Q: The target is a nucleotidyltransferase from Parashewanella, or possibly one domain of it: MVDKFERFKLRFSNLKLSFDNLSDACQMKQYSALELTGVIKTFEMTFELTWKTLKDLLEYEGYTEASPRSVIRTALQAGLITSSDCECLLSALNNRNLLTHTYDKQLAEKSLKIIKKEYFSVLESVVETLSRRTL

The starting binder is a nanobody: QVQLQESGGGLVQAGGSLRLSCAASGSSFRIFTMGWYRQAPGKQRELVAAIFSGGRTNYANSVKGRFTISRDNAANTVYLQMNSLKPEDTAVYYCNVLAFDSSNRAYQYWGQGTQVTVSS

Structure prediction before any mutation:
């Protein structure tokens, strides 16, 4: 039988690695087209791992949620995230396809600016909260 | 597909040094987290070191100051320099990349592992 708390901790370890990569990449001074695409794909991975790690923790606590939207809303109701975090994560969910669709360098640069300005801080906040729950 | 091939393991006396290499093929991993894990018999696999796209590194406390991870992006290769080896460093060492699978989901790719044995 798979321990639900161990599943949560394992996915959190992947989330932390992905978030640290995103944090490191966001601090670069200049980006090639490949590096821009890479930062945006790292954001996609970090966001996926964020809501799935929330899902694993909620499952450990007795909830059953299937969709990313229901997971994020239930995380608010369970007190795992703030109202501001919830709104920001739902915004990221709604805009995810537009943000990660990188046709050319100009579109990728716009997406990166939005990620840095609008979404990085909520991912950081949620990672910090989940880190304390692994103790 | 993604293939990771470790090399450089072996038998070494305590206090000695080894350098592990991991060649990645199938695609460039410059933008992804690469790392080294180890697993001793009867223990869970644990992270030893990670290197990120911008060059920042992270280490397990048990190896800080003794091990150094580095990456050569042109060669698509990650290295682990292991100095001041102790018997408790004995394990199978695995190269790892956290990337996407064919369904665009986060996935850890693993090498086959290389044995490091540190005798006292």

Where do they meet?

A: On a helical face where the target's nonpolar Leu17, Met45 and Leu49 lie among its polar Asn14, Asn21, Asp24, Lys41, Glu44 and Glu48. All structures and outcomes here are computed predictions, not experimental results. Numbering is sequential along each chain, not by an antibody scheme.

Q: The first step is Phe32 to Tyr in the binder's CDR1, where the ring rests on target Met45. Is that an improvement or a regression?

A: A predicted regression. Tyrosine keeps that contact, but its hydroxyl gains no partner, so it may add polarity without repayment.

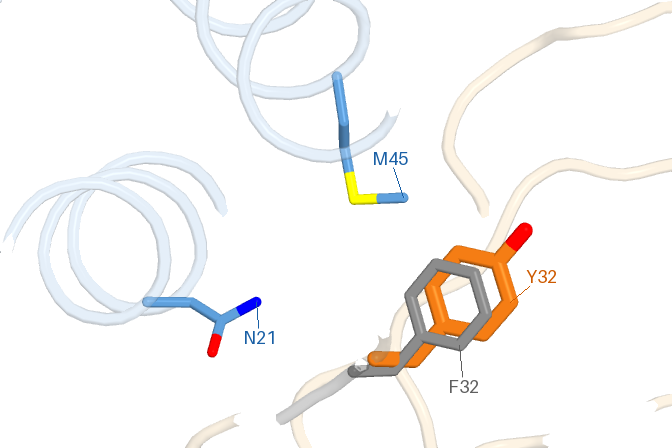
Phe32 to Tyr near target Asn21 and Met45, with the old side chain gray, the new one orange and target residues blue. In every panel, a dashed line is a polar contact in that particular model; only those that persist from model to model count as bonds in the text.

Q: Leu98 in CDR3 lies against target Asn14, Ser18 and Met45. Is the interaction likely to be reinforced by Leu98 to Tyr?

A: No, it is predicted to be badly undermined. No reliable pose emerges; the ring may be too bulky for this spot.

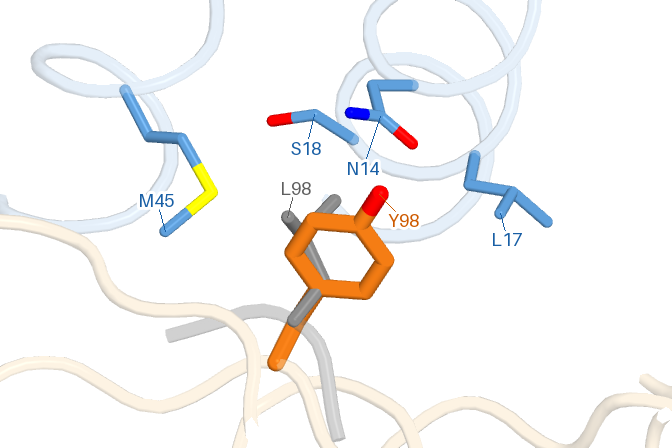
Leu98 to Tyr, overlaid on the earlier pose, with target Asn14, Ser18 and Met45.

Q: Ala106 in CDR3 touches target Met45 and Leu49, and its backbone hydrogen-bonds to Glu48. Does Ala106 to Leu strengthen the binder's hold?

A: No, modelled binding gets far weaker, and the binder's placement is uncertain. A larger side chain could pry that backbone away from the target.

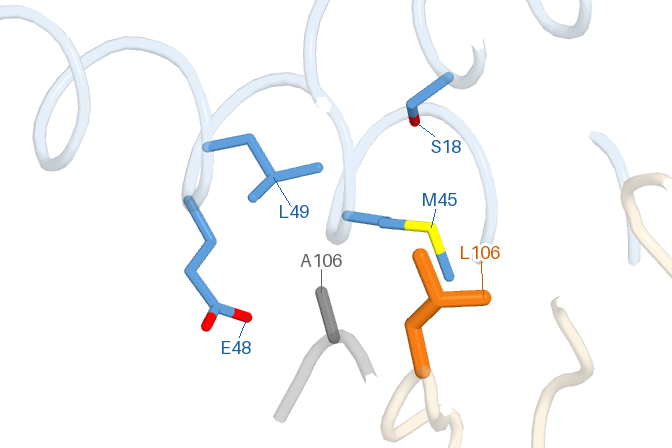
Ala106 to Leu, overlaid on the earlier pose, with target Met45, Glu48 and Leu49.

Q: Ala99 in CDR3 only grazes target Met45. Does Ala99 to Gly favour binding or disfavour it?

A: The prediction strongly disfavours it and offers no dependable pose. So slight a contact does not explain that; perhaps glycine makes the loop too flexible.

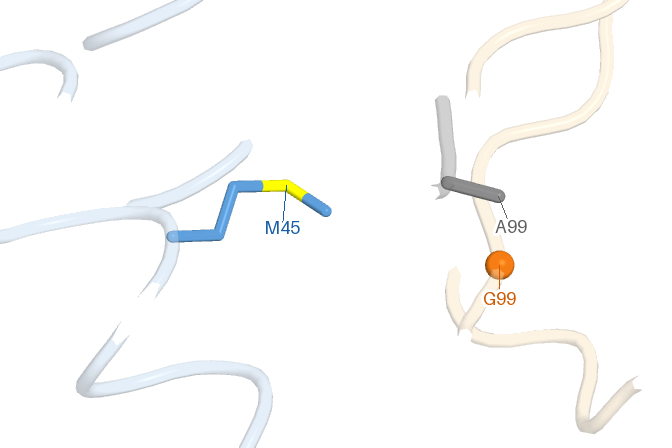
Ala99 to Gly, overlaid on the earlier pose, with target Met45.

Q: Asn104 in CDR3 hydrogen-bonds to target Glu44. With Asn104 to Tyr, is binding tightened or loosened?

A: Greatly loosened, by the look of the prediction. The pose is unresolved, but a long aromatic side chain probably cannot reproduce the short amide's bond.

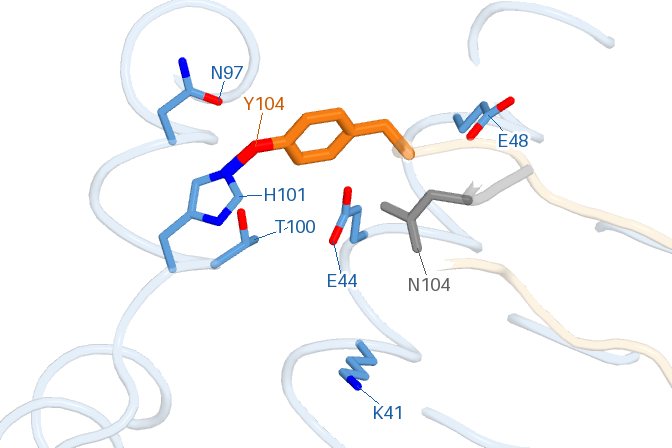
Asn104 to Tyr, with target Lys41, Glu44 and Glu48.

Q: Arg56 in CDR2 leans on target Asp24 and forms a salt bridge with it. In which direction does Arg56 to Tyr push binding?

A: Sharply downward, as modelled, with no trustworthy placement. Losing the charge pair is a plausible cause.

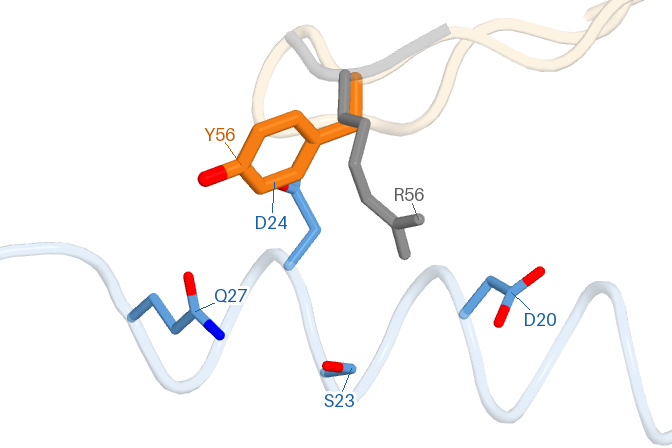
Arg56 to Tyr, overlaid on the earlier pose, with target Asp20 and Asp24.

Q: Back at the binder's Asn104, bonded to target Glu44, is Asn104 to Val an improvement or a regression?

A: A large predicted regression, without a settled pose. Valine is compact and still fares poorly, suggesting that the amide's hydrogen bonding matters beyond size.

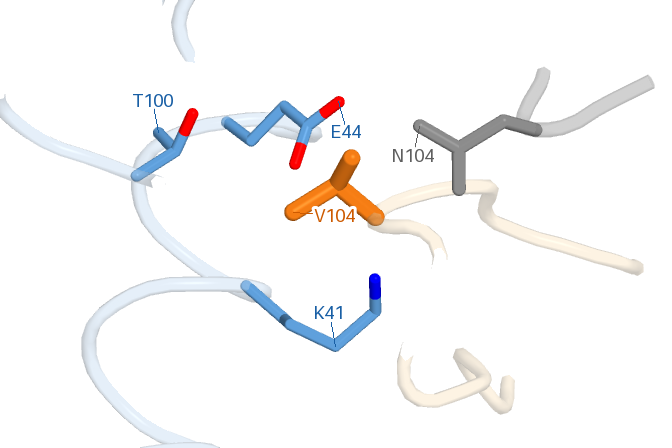
Asn104 to Val, overlaid on the earlier pose, with target Lys41 and Glu44.

Q: Is Leu98 to Gly, at the CDR3 position touching target Asn14, Ser18 and Met45, likely to reinforce the interaction?

A: No, it is expected to undermine it severely, and no convincing pose appears. Glycine presumably leaves a hole where tyrosine crowds. The starting design remains the running best.

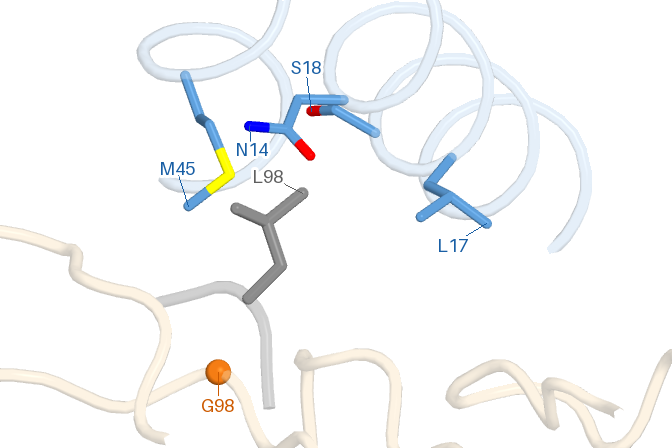
Leu98 to Gly, overlaid on the earlier pose, with target Asn14, Ser18 and Met45.

Q: Phe100 in CDR3 sits on target Lys41, Glu44 and Met45. Does Phe100 to Leu strengthen the hold?

A: Yes, it strengthens predicted binding, and this becomes the running best. Leucine keeps target Lys41 and Met45 but leaves Glu44. It may fit their side chains' nonpolar stretches without pressing a ring against a carboxylate.

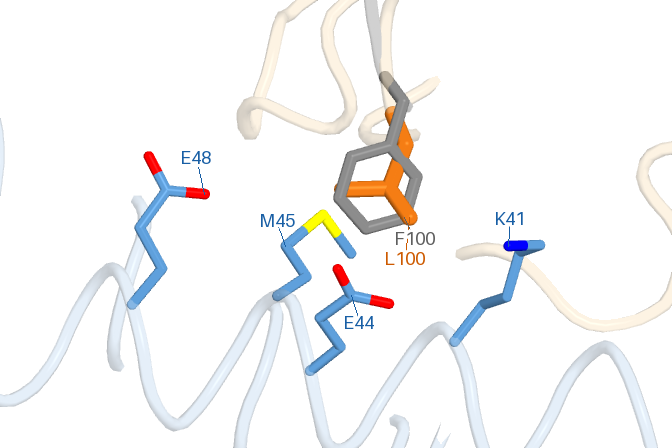
Phe100 to Leu, with target Lys41, Glu44 and Met45.

Q: Gly54 in CDR2 hydrogen-bonds through its backbone to target Asp24. Does Gly54 to Tyr favour binding or disfavour it?

A: Disfavours it, as computed. Tyrosine keeps that bond, touches target Asp24, Ala25, Met28, Glu35 and Val39, and bonds to the Glu35 backbone. These contacts do not explain the decline; the turn may prefer glycine's backbone freedom.

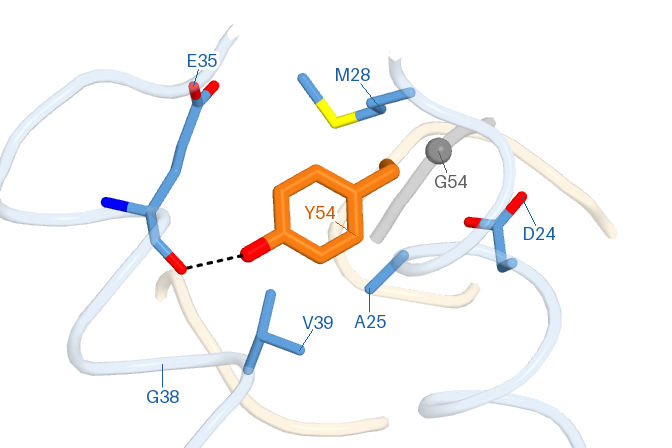
Gly54 to Tyr, with target Asp24, Met28, Glu35 and Val39.

Q: Phe52 in CDR2 now covers target Asp20, Asn21 and Asp24. With Phe52 to Leu, is binding tightened or loosened?

A: Much loosened, in the prediction. Leucine misses target Asp24, and the binder's Gly54 and Gly55 lose their backbone bonds to it. Despite contacts gained nearby, the loop may need a flat ring to brace it.

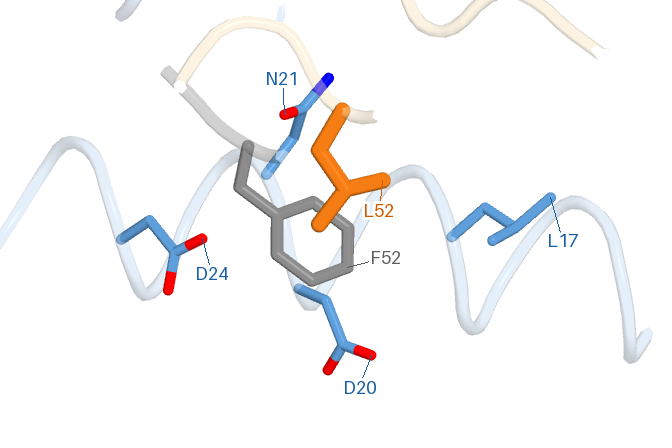
Phe52 to Leu, with target Asp20, Asn21 and Asp24.

Q: Arg105 in CDR3 sits near target Lys52, another positive charge. In which direction does Arg105 to Gly push binding?

A: Steeply downward, as predicted. Glycine just brushes target Glu48, the binder shifts, and its Ala106 loses the backbone bond to Glu48. A slacker loop probably outweighs any relief from repulsion.

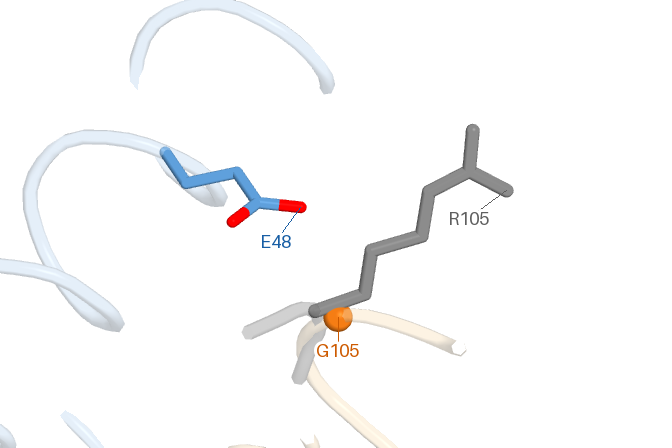
Arg105 to Gly, with target Glu48.

Q: The binder's Arg56 now touches target Asp24 and bonds to it by its backbone, while Leu100 meets target Lys41 and Met45. Is Arg56 to Tyr with Leu100 to Gly an improvement or a regression over the running best?

A: A large computed regression, leaving the pose in doubt. The tyrosine is already harmful alone in the starting design, so glycine's share is unknown.

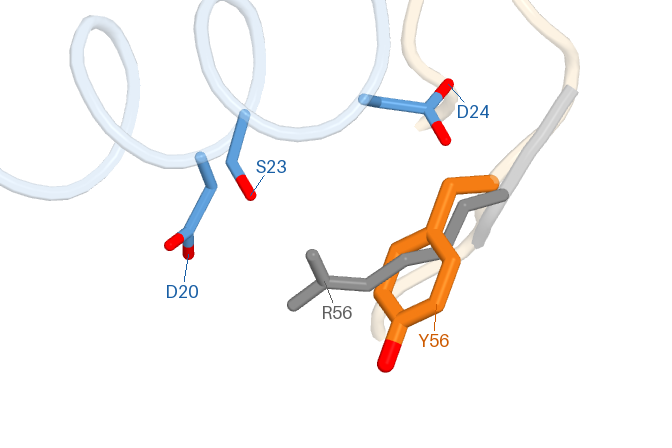
Arg56 to Tyr, overlaid on the earlier pose, with target Asp20, Ser23 and Asp24.

Q: Is the interaction likely to be reinforced by Leu100 to Tyr, at that same CDR3 contact with target Lys41 and Met45?

A: No, likely undermined, according to the prediction. Tyrosine hydrogen-bonds to both residues' backbones but packs against only Met45. As with phenylalanine, a ring seems to fit less well than leucine.

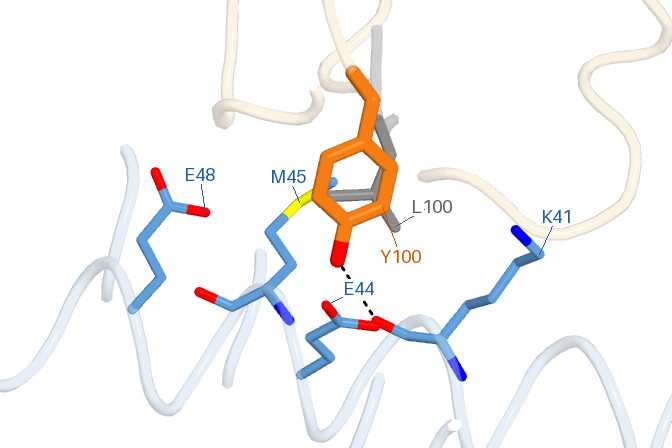
Leu100 to Tyr, with target Lys41 and Met45.

Q: Gln108 in CDR3 touches and hydrogen-bonds to target Asn14. Does Gln108 to Glu strengthen the hold?

A: Yes, modelled binding strengthens, and the replacement joins Leu100 in the running best. Glutamate keeps the hydrogen bond, forms a salt bridge with target Arg11 and reaches Leu49. The charge pair is the likely reason, although the pose also shifts: the binder's Tyr37 bonds to target Ser13, while its Ile31 lets go of target Asn21 and Gly38.

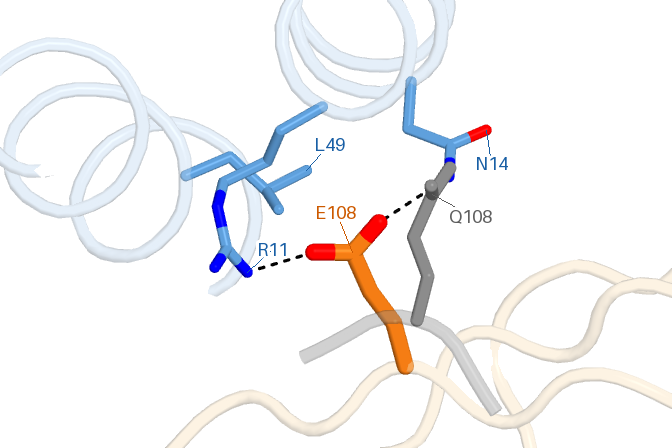
Gln108 to Glu, with the old binder overlaid on the new pose, beside target Arg11, Asn14 and Leu49.

Q: Phe32 in CDR1 now contacts target Thr42 and Met45, and Phe52 in CDR2 contacts target Leu17 and Asn21. Do Phe32 to Ile and Phe52 to His together favour binding or disfavour it?

A: They favour it in the prediction, and both are kept. Isoleucine retains only Met45, while histidine retains both contacts, perhaps because it is still a flat ring. The binder's Asn104 gains a bond to target Lys41, and its Arg30 and Arg105 no longer sit close to like charges. That may help, but neither replacement can be credited alone.

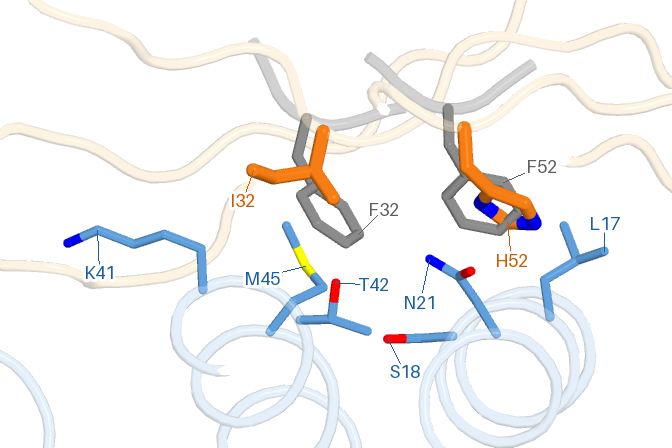
Phe32 to Ile and Phe52 to His, with target Leu17, Asn21, Thr42 and Met45.

Q: Which design is best overall?

A: The one carrying Ile32, His52, Leu100 and Glu108, predicted to bind far better than the start: QVQLQESGGGLVQAGGSLRLSCAASGSSFRIITMGWYRQAPGKQRELVAAIHSGGRTNYANSVKGRFTISRDNAANTVYLQMNSLKPEDTAVYYCNVLALDSSNRAYEYWGQGTQVTVSS

Its confidently modelled interface includes framework residues, with Tyr37, Arg45 and Trp110 against target Leu10, and Leu47 against target Leu17.

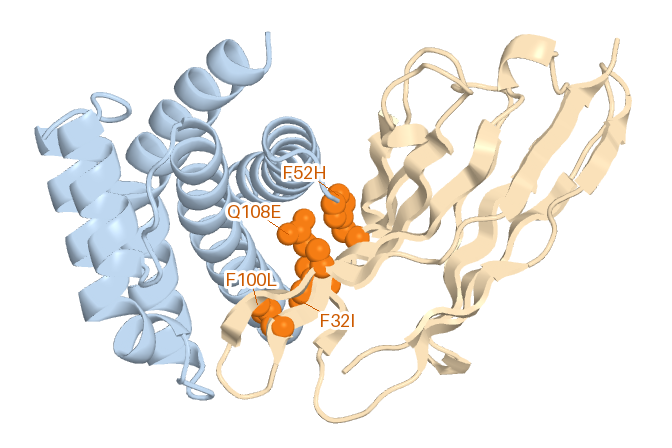
The whole final complex, with the target pale blue, the binder pale orange and side chains that differ from the start as orange spheres.

Q: What does this target want from a binder?

A: The predictions favour modestly sized nonpolar side chains around target Met45: leucine at binder positions 98 and 100, and alanine at 106. Around these they favour matched polar partners, with binder Glu108 for target Arg11, Asn104 for target Glu44, and Arg56 for target Asp24. Binder position 52 seems to need a ring, with histidine supported only alongside Ile32.

They disfavour extra bulk at binder positions 98, 100 and 106, glycine at 98, 99 or 105, and tyrosine at every position tried, even where it adds contacts.